Binder mutations against a bacterial Aha1-like domain protein

The target is a bacterial Activator of Hsp90 ATPase homologue 1/2-like C-terminal domain-containing protein.

Target sequence: MNPDLDLSFTRTVDVAPELVWKAWTTPDHLKKWFTPAPWKTIHAEVDLTPGGKFHTVMESPEGERFPNTGCYLEVVPNRKLVWTGALLPGYRPANLGADVPFVFTAIIVLEPSGSGTKYTATVMHSTADGRQKHEAMGFHTGWGKALDQLVALAKTM

Starting minibinder sequence: MSRKNRPKGMTREELKAELRAEREELKAKKDELKALGPTGRAVKQQFFVALMLLNTFDDQLADPDSDLEQLLDVMEDVTEQLERMIEEARR

This is the structural model for those sequences.
Amino acid sequence: MNPDLDLSFTRTVDVAPELVWKAWTTPDHLKKWFTPAPWKTIHAEVDLTPGGKFHTVMESPEGERFPNTGCYLEVVPNRKLVWTGALLPGYRPANLGADVPFVFTAIIVLEPSGSGTKYTATVMHSTADGRQKHEAMGFHTGWGKALDQLVALAKTM
Amino acid sequence: MSRKNRPKGMTREELKAELRAEREELKAKKDELKALGPTGRAVKQQFFVALMLLNTFDDQLADPDSDLEQLLDVMEDVTEQLERMIEEARR
């Protein structure tokens, strides 16, 4: 954990790691929880292998669309998922340019905790400025609300 | 003059007043950029950041634990980035 570049939170949730994993790795599930309401995830693609495509399209309440494409770096079923916006599928370096506000690599760790999950999200930024922008945008509330939506979805699976 | 020349040690209510003023400027630049219709990944990502700052604004001001100085610094920086993108889009 590098506090100058990283943001992180840990929560214990009352759904099993296998359900959390399925919510993360099934495109139809991702579309239901991945973006805090009132934003939407209107499209998702998951090629669940190292170097495989992770692609989402977010839509604002006003209809503006924000595609993001990156790839998975590590896939440990039901336990750990790592993905990055810094690389395109097949590990091709992304040409992000100097004016892109931030890019990050995310690590999701799922630890069994009774019948539930100890869920840890760590988001590593390339610059301190990017970390501060992500936090100022509401990282803690936003990623936390998305997890609430995931848990609610998982209880209906 | 830089928007970052504010006095050190501002009260939380003073910071909220500055933030409300900056919110209006950020809204104006976001709307101006949207009306110009520019494309490109950097423009879309800065626009996304602006929208998220505006969408979470009221919640962050209401939260006694939020870092209002950091929020103001970031909003001013994003406003400046949108200004540059507006200039580029008009070429």

All structures and outcomes below reflect how a computational model sees the interface, and none comes from an experiment.

Variant 1. The binder mutations Gly40Thr and Asn55Phe together outperform the starting design in silico. Asn55, on helix 2, only grazes target Trp39 and Pro61, whereas the phenylalanine settles against target Pro38 and Trp39. Proline and tryptophan rings offer nonpolar surfaces that suit an aromatic neighbor, which may explain the gain. Binder position 40, in a loop, has no lasting target contact as either residue, although an effect on loop shape cannot be excluded. Binder Gln46 loses its hydrogen bond to the backbone of target Asp99. Both mutations are carried forward as the baseline, the design from which further variants are made and against which they are compared.

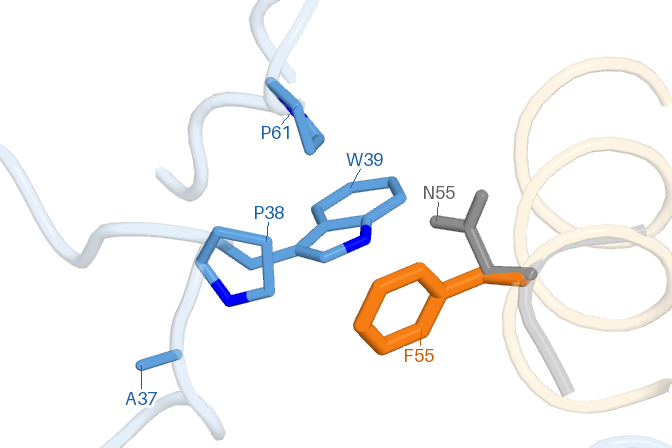
Asn55Phe beside target Ala37, Pro38, Trp39 and Pro61, with the old side chain in gray, the new one in orange and target residues in blue. In every panel, a dashed line is a polar contact in that particular model; only those that persist from model to model count as bonds in the text.

Variant 2. Lys34Tyr with Phe48Val underperforms the baseline. Phe48, on helix 2, lies against a hydrophobic cluster formed by target Trp39, Met58, Phe66 and Met137. The smaller valine keeps Met58 and Phe66 but no longer reaches Trp39 or Met137, probably leaving the site underfilled. On helix 1, Tyr34 replaces a salt bridge to target Glu64 with simple packing, while binder Lys44 takes up a salt bridge to that glutamate. Either mutation could contribute to the decline, and neither is kept.

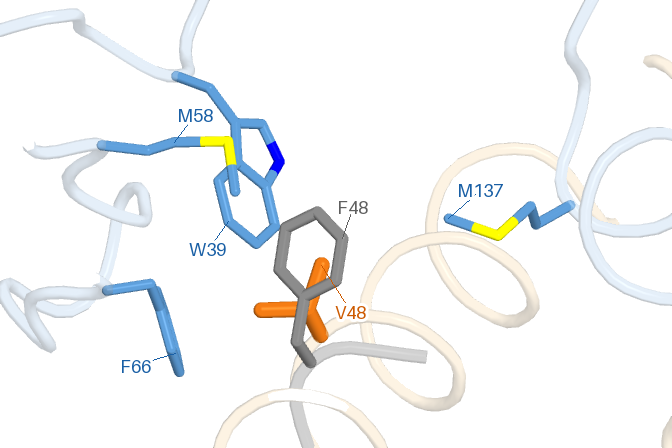
Phe48Val with target Trp39, Met58, Phe66 and Met137.

Variant 3. Combining Val43Ala on helix 2 with Ala89Val on helix 3 leaves performance essentially unchanged. Neither binder position has a persistent contact with the target before or after mutation, so these modest changes in size appear to matter little to the interface. The baseline stands.

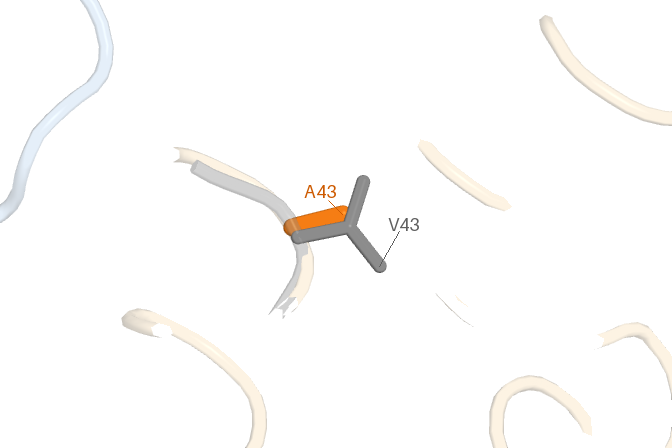
Val43Ala, with no target residue near enough to be drawn.

Variant 4. Arg41Gln and Phe55Lys give a design on a par with the baseline. Arg41, on helix 2, only brushes target Leu96, and the glutamine has no stable contact. Lys55 loses target Pro38 but still lies against Trp39, presumably through the hydrocarbon part of its side chain. Elsewhere, binder Thr56 loses its hydrogen bond to the backbone of target Met137, and binder Leu71 parts from target Ala136. These losses carry no evident cost, suggesting that a ring at position 55 is not indispensable. The mutations are not adopted.

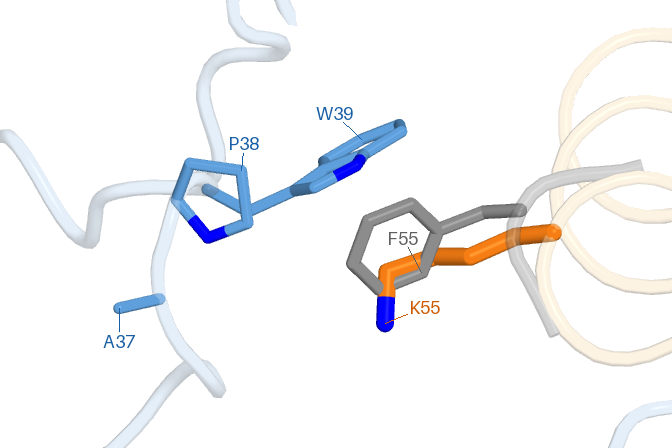
Phe55Lys near target Ala37, Pro38 and Trp39.

Variant 5. With Phe48Thr and Gln70Lys, the binder underperforms by a wide margin. Threonine is short and partly polar, and of the hydrophobic cluster around position 48 it touches only target Phe66. On helix 3, Lys70 stays against target Gln132 and forms a hydrogen bond to it through the backbone, but gives up the one Gln70 makes with target Glu135. Contact between binder Leu71 and target Ala136 also lapses. The emptied cluster is the likeliest cause, though position 70 may share in it. Both mutations are discarded.

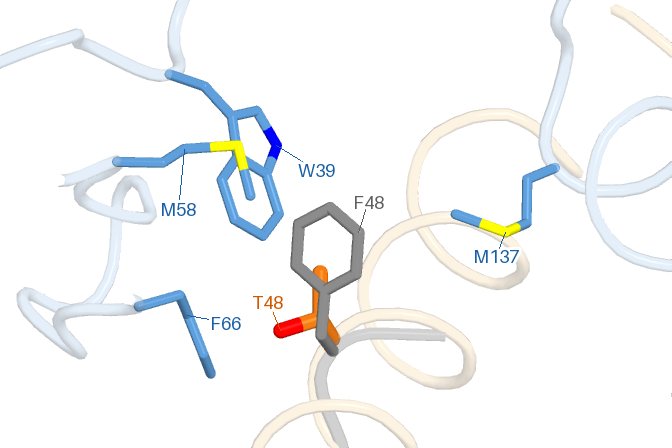
Phe48Thr shown against target Trp39, Met58, Phe66 and Met137.

Variant 6. The pair Phe48Tyr and Leu51Phe underperforms the baseline. Tyr48 retains all the partners of the phenylalanine. Phe51, a turn further along helix 2, keeps the leucine's contacts with target Trp39 and Phe66 and extends to target Glu62 and Glu64. Binder Lys44 gains a salt bridge to Glu64 but leaves Phe66. The contacts alone do not explain the decline. The tyrosine hydroxyl may be poorly accommodated among nonpolar groups, or the added bulk may crowd the site. The baseline is retained.

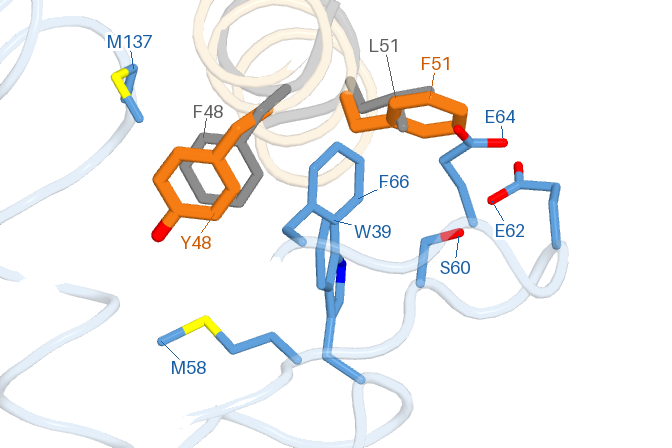
Phe48Tyr and Leu51Phe among target Trp39, Met58, Ser60, Glu62, Glu64, Phe66 and Met137.

Variant 7. A large drop in performance follows Phe48Ile and Phe55Ile. Ile48 touches target Trp39 and Phe66 but misses both Met58 and Met137, while Ile55 keeps Trp39 and exchanges target Pro38 for Pro61. Binder Lys44 loses its hydrogen bond to the backbone of target Arg65, and binder Asp31 comes close to the similarly charged target Glu62. Since position 55 tolerates lysine in variant 4, position 48 is the stronger suspect: hydrophobicity seems insufficient there without the reach and flat shape of a phenyl ring. Neither isoleucine is carried forward.

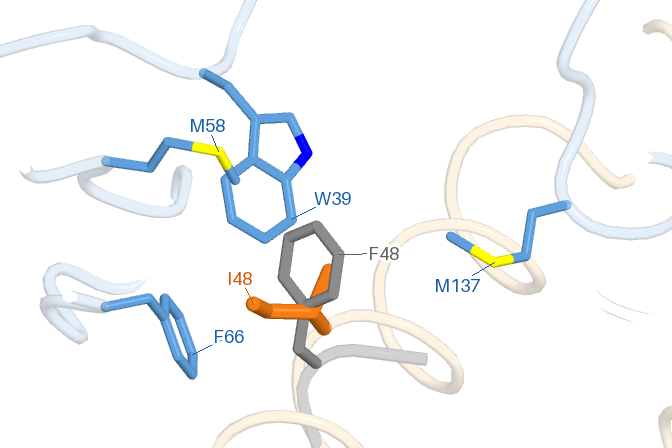
Phe48Ile alongside target Trp39, Met58, Phe66 and Met137.

Variant 8. Val49Leu and Leu53Tyr, both on helix 2, together underperform the baseline. Val49 bridges target Pro101 and Met137, whereas the leucine keeps Pro101 and trades Met137 for Lys133. Tyr53 meets target Ala136 and Met137, just as Leu53 does. Binder Arg41 gains contacts with target Gly97 and Ala98, including a hydrogen bond to the Gly97 backbone. However, binder Ala42, Phe47 and Val74 lose target Asp99, Phe66 and Lys133, respectively. Such scattered changes suggest that the larger side chains shift how the binder sits. The variant is set aside.

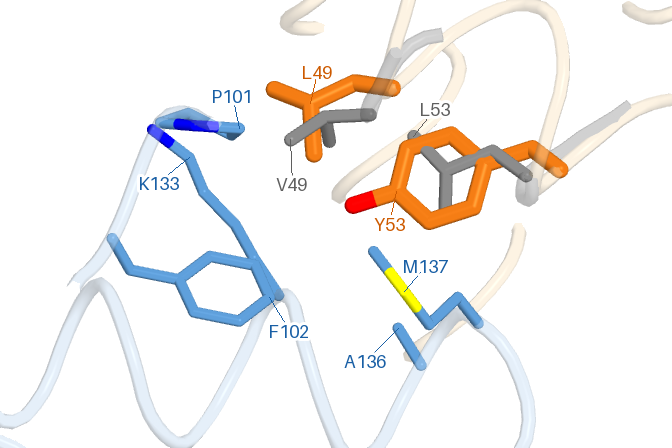
Val49Leu and Leu53Tyr with target Pro101, Phe102, Lys133, Ala136 and Met137.

Variant 9. The design carrying Leu53Phe and Phe55Tyr also underperforms. Phe53 gains no partners beyond target Ala136 and Met137, and Tyr55 stays on target Trp39 while moving from Pro38 to Pro61. Binder Val49 loses Met137, and the salt bridge from binder Asp77 to target Lys133 breaks. Both aromatic replacements of Leu53 thus coincide with a loss of contact between position 49 and Met137. This hints that a ring is too bulky here, although neither is tested alone. The baseline is unchanged.

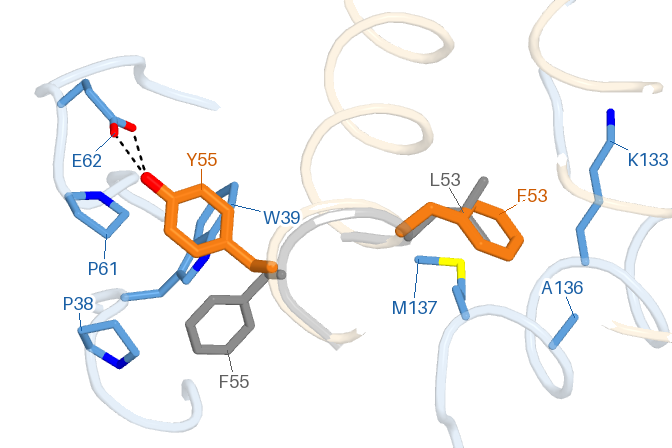
Leu53Phe and Phe55Tyr near target Pro38, Trp39, Pro61, Glu62, Lys133, Ala136 and Met137.

Variant 10. Ala42Leu with Phe47Glu, both on helix 2, roughly matches the baseline. Leu42 rests against target Asp99, as the alanine does. Glu47 gives up the phenylalanine's packing with target Glu64 and Phe66 and puts a negative charge near Glu64, while binder Gln60 gains a hydrogen bond to the backbone of target Glu135. That so drastic a substitution is tolerated suggests that Phe47 contributes much less than its neighbor Phe48, unless the other changes compensate. Neither mutation is retained.

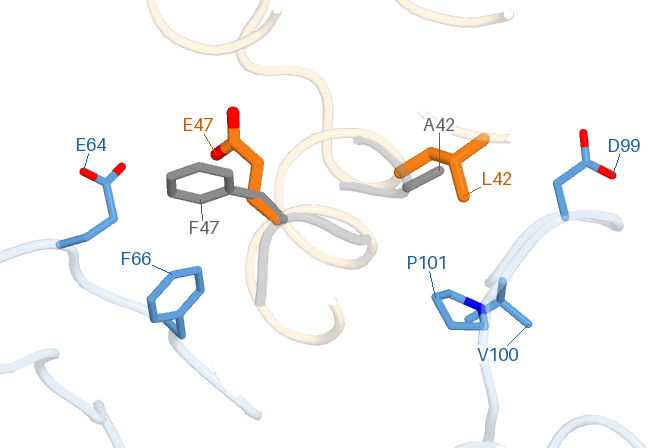
Ala42Leu and Phe47Glu beside target Glu64, Phe66, Asp99, Val100 and Pro101.

Variant 11. Introducing Phe47Val and Gln70Val yields a binder that underperforms the baseline. Val47 keeps target Phe66 and loses Glu64. Val70 remains against target Gln132, but its nonpolar side chain cannot hydrogen-bond to Glu135. Because position 47 accepts glutamate in variant 10, the lost polar contact is the more plausible cause. Valine also favors helices less than glutamine does, which could add to the cost. Both mutations are dropped.

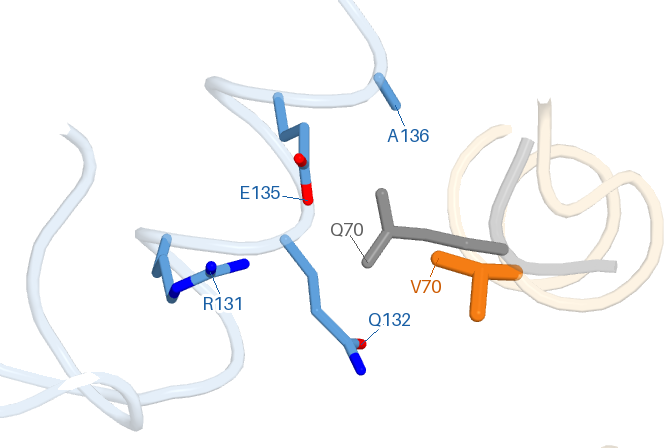
Gln70Val with target Arg131, Gln132, Glu135 and Ala136.

Variant 12. Leu51Arg paired with Phe55Lys underperforms in silico. Arg51 forms salt bridges with target Glu62 and Glu64 and keeps Trp39, but loses Phe66. Lys55 leaves target Pro38 and now only skims Trp39. Binder Lys44 also leaves Phe66, binder Thr56 loses its hydrogen bond to the target Met137 backbone, and binder Leu71 loses target Ala136. Phe55Lys is tolerated in variant 4, which points to the arginine or to the combination. Salt bridges near solvent often contribute little, and here they apparently fail to offset the reduced packing. The baseline stays.

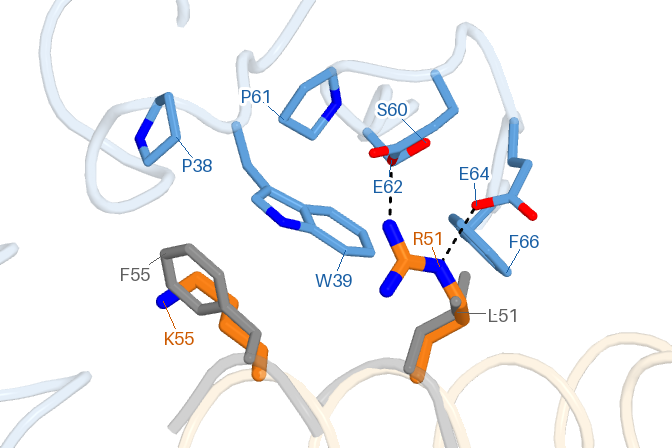
Leu51Arg and Phe55Lys among target Pro38, Trp39, Ser60, Pro61, Glu62, Glu64 and Phe66.

Variant 13. Phe48Val and Met52Glu produce a design that underperforms severely. As in variant 2, Val48 retains only target Met58 and Phe66. Glu52, on helix 2, preserves the methionine's contacts with target Trp39 and Met137 and adds a hydrogen bond to Trp39. Binder Phe47 and Leu71 lose target Glu64 and Ala136, respectively. The decline exceeds that of variant 2, possibly because stripping water from a carboxylate in this nonpolar setting costs more than the hydrogen bond returns. Neither mutation is kept.

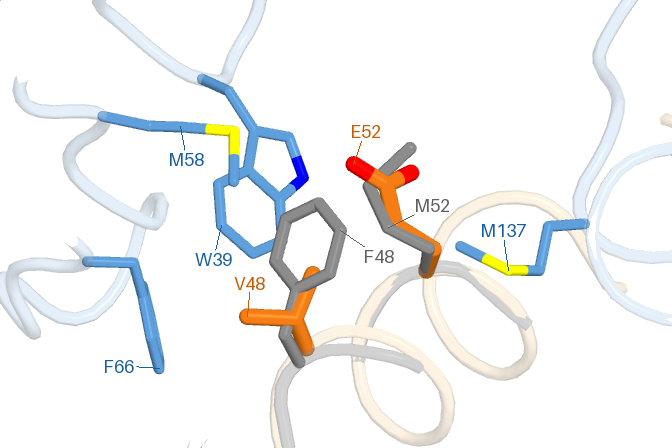
Phe48Val and Met52Glu against target Trp39, Met58, Phe66 and Met137.

Variant 14. Gln46Tyr together with Leu71Lys outperforms the baseline. Gln46, on helix 2, makes only glancing contact with target Asp99, Pro101 and Lys133, whereas the tyrosine lies against Val100, Pro101 and Lys133. Its ring plausibly covers nonpolar surface that glutamine leaves exposed. On helix 3, Lys71 replaces the leucine's packing against target Ala136 with a hydrogen bond to that residue's backbone. Binder Gln70 adds packing with target Glu135, while binder Asp77 loses its salt bridge to Lys133. The gain cannot be assigned to either mutation alone, and both enter the new baseline.

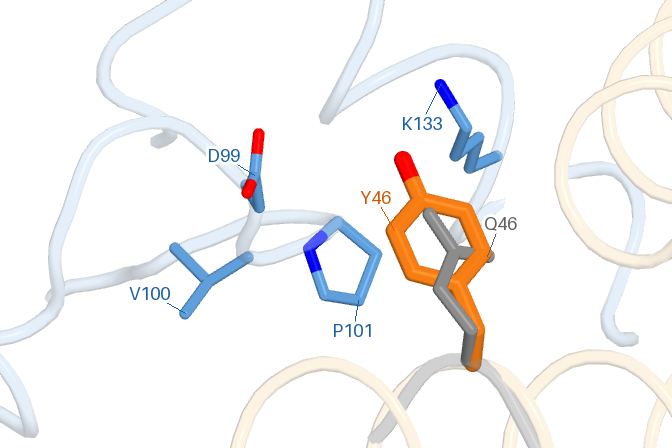
Gln46Tyr next to target Asp99, Val100, Pro101 and Lys133.

Variant 15. Phe47Met and Leu51Glu make no appreciable difference relative to the new baseline. Met47 loses target Glu64 and has only marginal contact with Phe66. Glu51 keeps target Trp39, loses Phe66 and sits near the negative charge of Glu62, while the salt bridge between binder Asp77 and target Lys133 returns. The result again suggests that Phe47 is dispensable. The contacts do not make clear why glutamate is tolerated at position 51 beside an acidic loop. The mutations are not taken up.

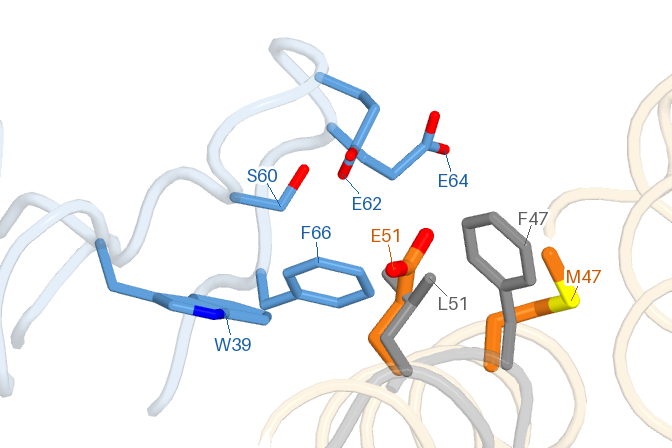
Phe47Met and Leu51Glu with target Trp39, Ser60, Glu62, Glu64 and Phe66.

Variant 16. With Lys44Arg and Phe55His, performance is level with the baseline. Arg44, on helix 2, preserves the hydrogen bond to the backbone of target Arg65 but loses contact with Phe66. His55 keeps target Trp39, exchanges Pro38 for Pro61 and hydrogen-bonds to Glu62. Binder Leu51 gains target Glu64, and binder Gln70 loses its packing with target Gln132. These gains and losses appear to balance, and the baseline is kept.

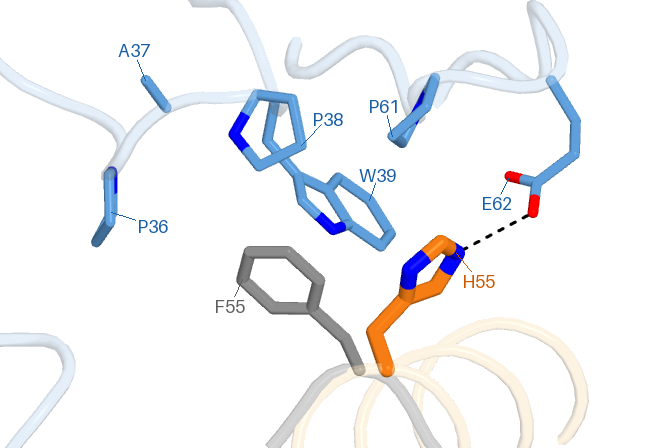
Phe55His near target Pro36, Ala37, Pro38, Trp39, Pro61 and Glu62.

The best design overall is variant 14, which carries Gly40Thr, Gln46Tyr, Asn55Phe and Leu71Lys. It far outperforms the starting design in silico, and its interface is predicted with confidence.

Final minibinder sequence: MSRKNRPKGMTREELKAELRAEREELKAKKDELKALGPTTRAVKQYFFVALMLLFTFDDQLADPDSDLEQKLDVMEDVTEQLERMIEEARR

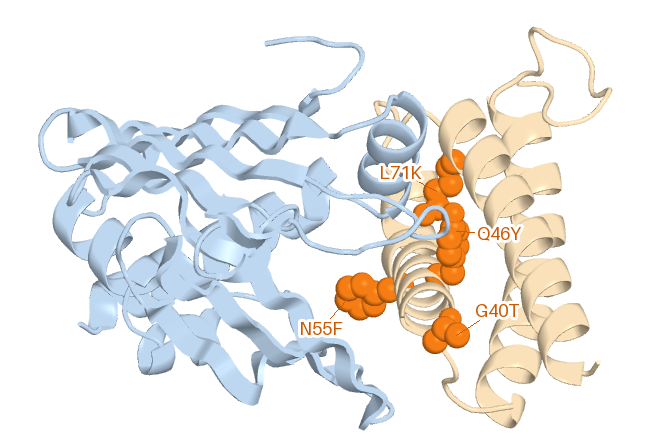
The final complex, with the target in pale blue, the binder in pale orange and side chains that differ from the start as orange spheres.

Against this target, the predictions favor a nonpolar face on binder helix 2, centered on Phe48 in the cluster of target Trp39, Met58, Phe66 and Met137. Every variant that replaces Phe48 underperforms, although each also carries a second mutation. Around it, the favored residues are Met52 against target Trp39 and Met137, a compact Val49 between Pro101 and Met137, and an aliphatic Leu53 against Ala136 and Met137. Aromatic residues at the flanks accompany the improvements: Tyr46 against target Val100, Pro101 and Lys133, and Phe55 against Pro38 and Trp39. Position 55 can also accept histidine or, in one pairing, lysine, and position 47 appears permissive.

At the rim, the favored design uses polar side chains. Binder Lys44 hydrogen-bonds to the backbone of target Arg65, binder Thr56, Gln60 and Lys71 to the target backbone from Glu135 to Met137, and binder Gln70 to Glu135. Binder Asp59 forms a salt bridge with target Lys145. The predictions argue against shrinking or hydroxylating Phe48 and, more tentatively, against a charge at position 52, aromatic bulk at 53, phenylalanine or arginine at 51, and losing the Gln70 hydrogen bond. Extra salt bridges do not appear to make up for lost nonpolar packing.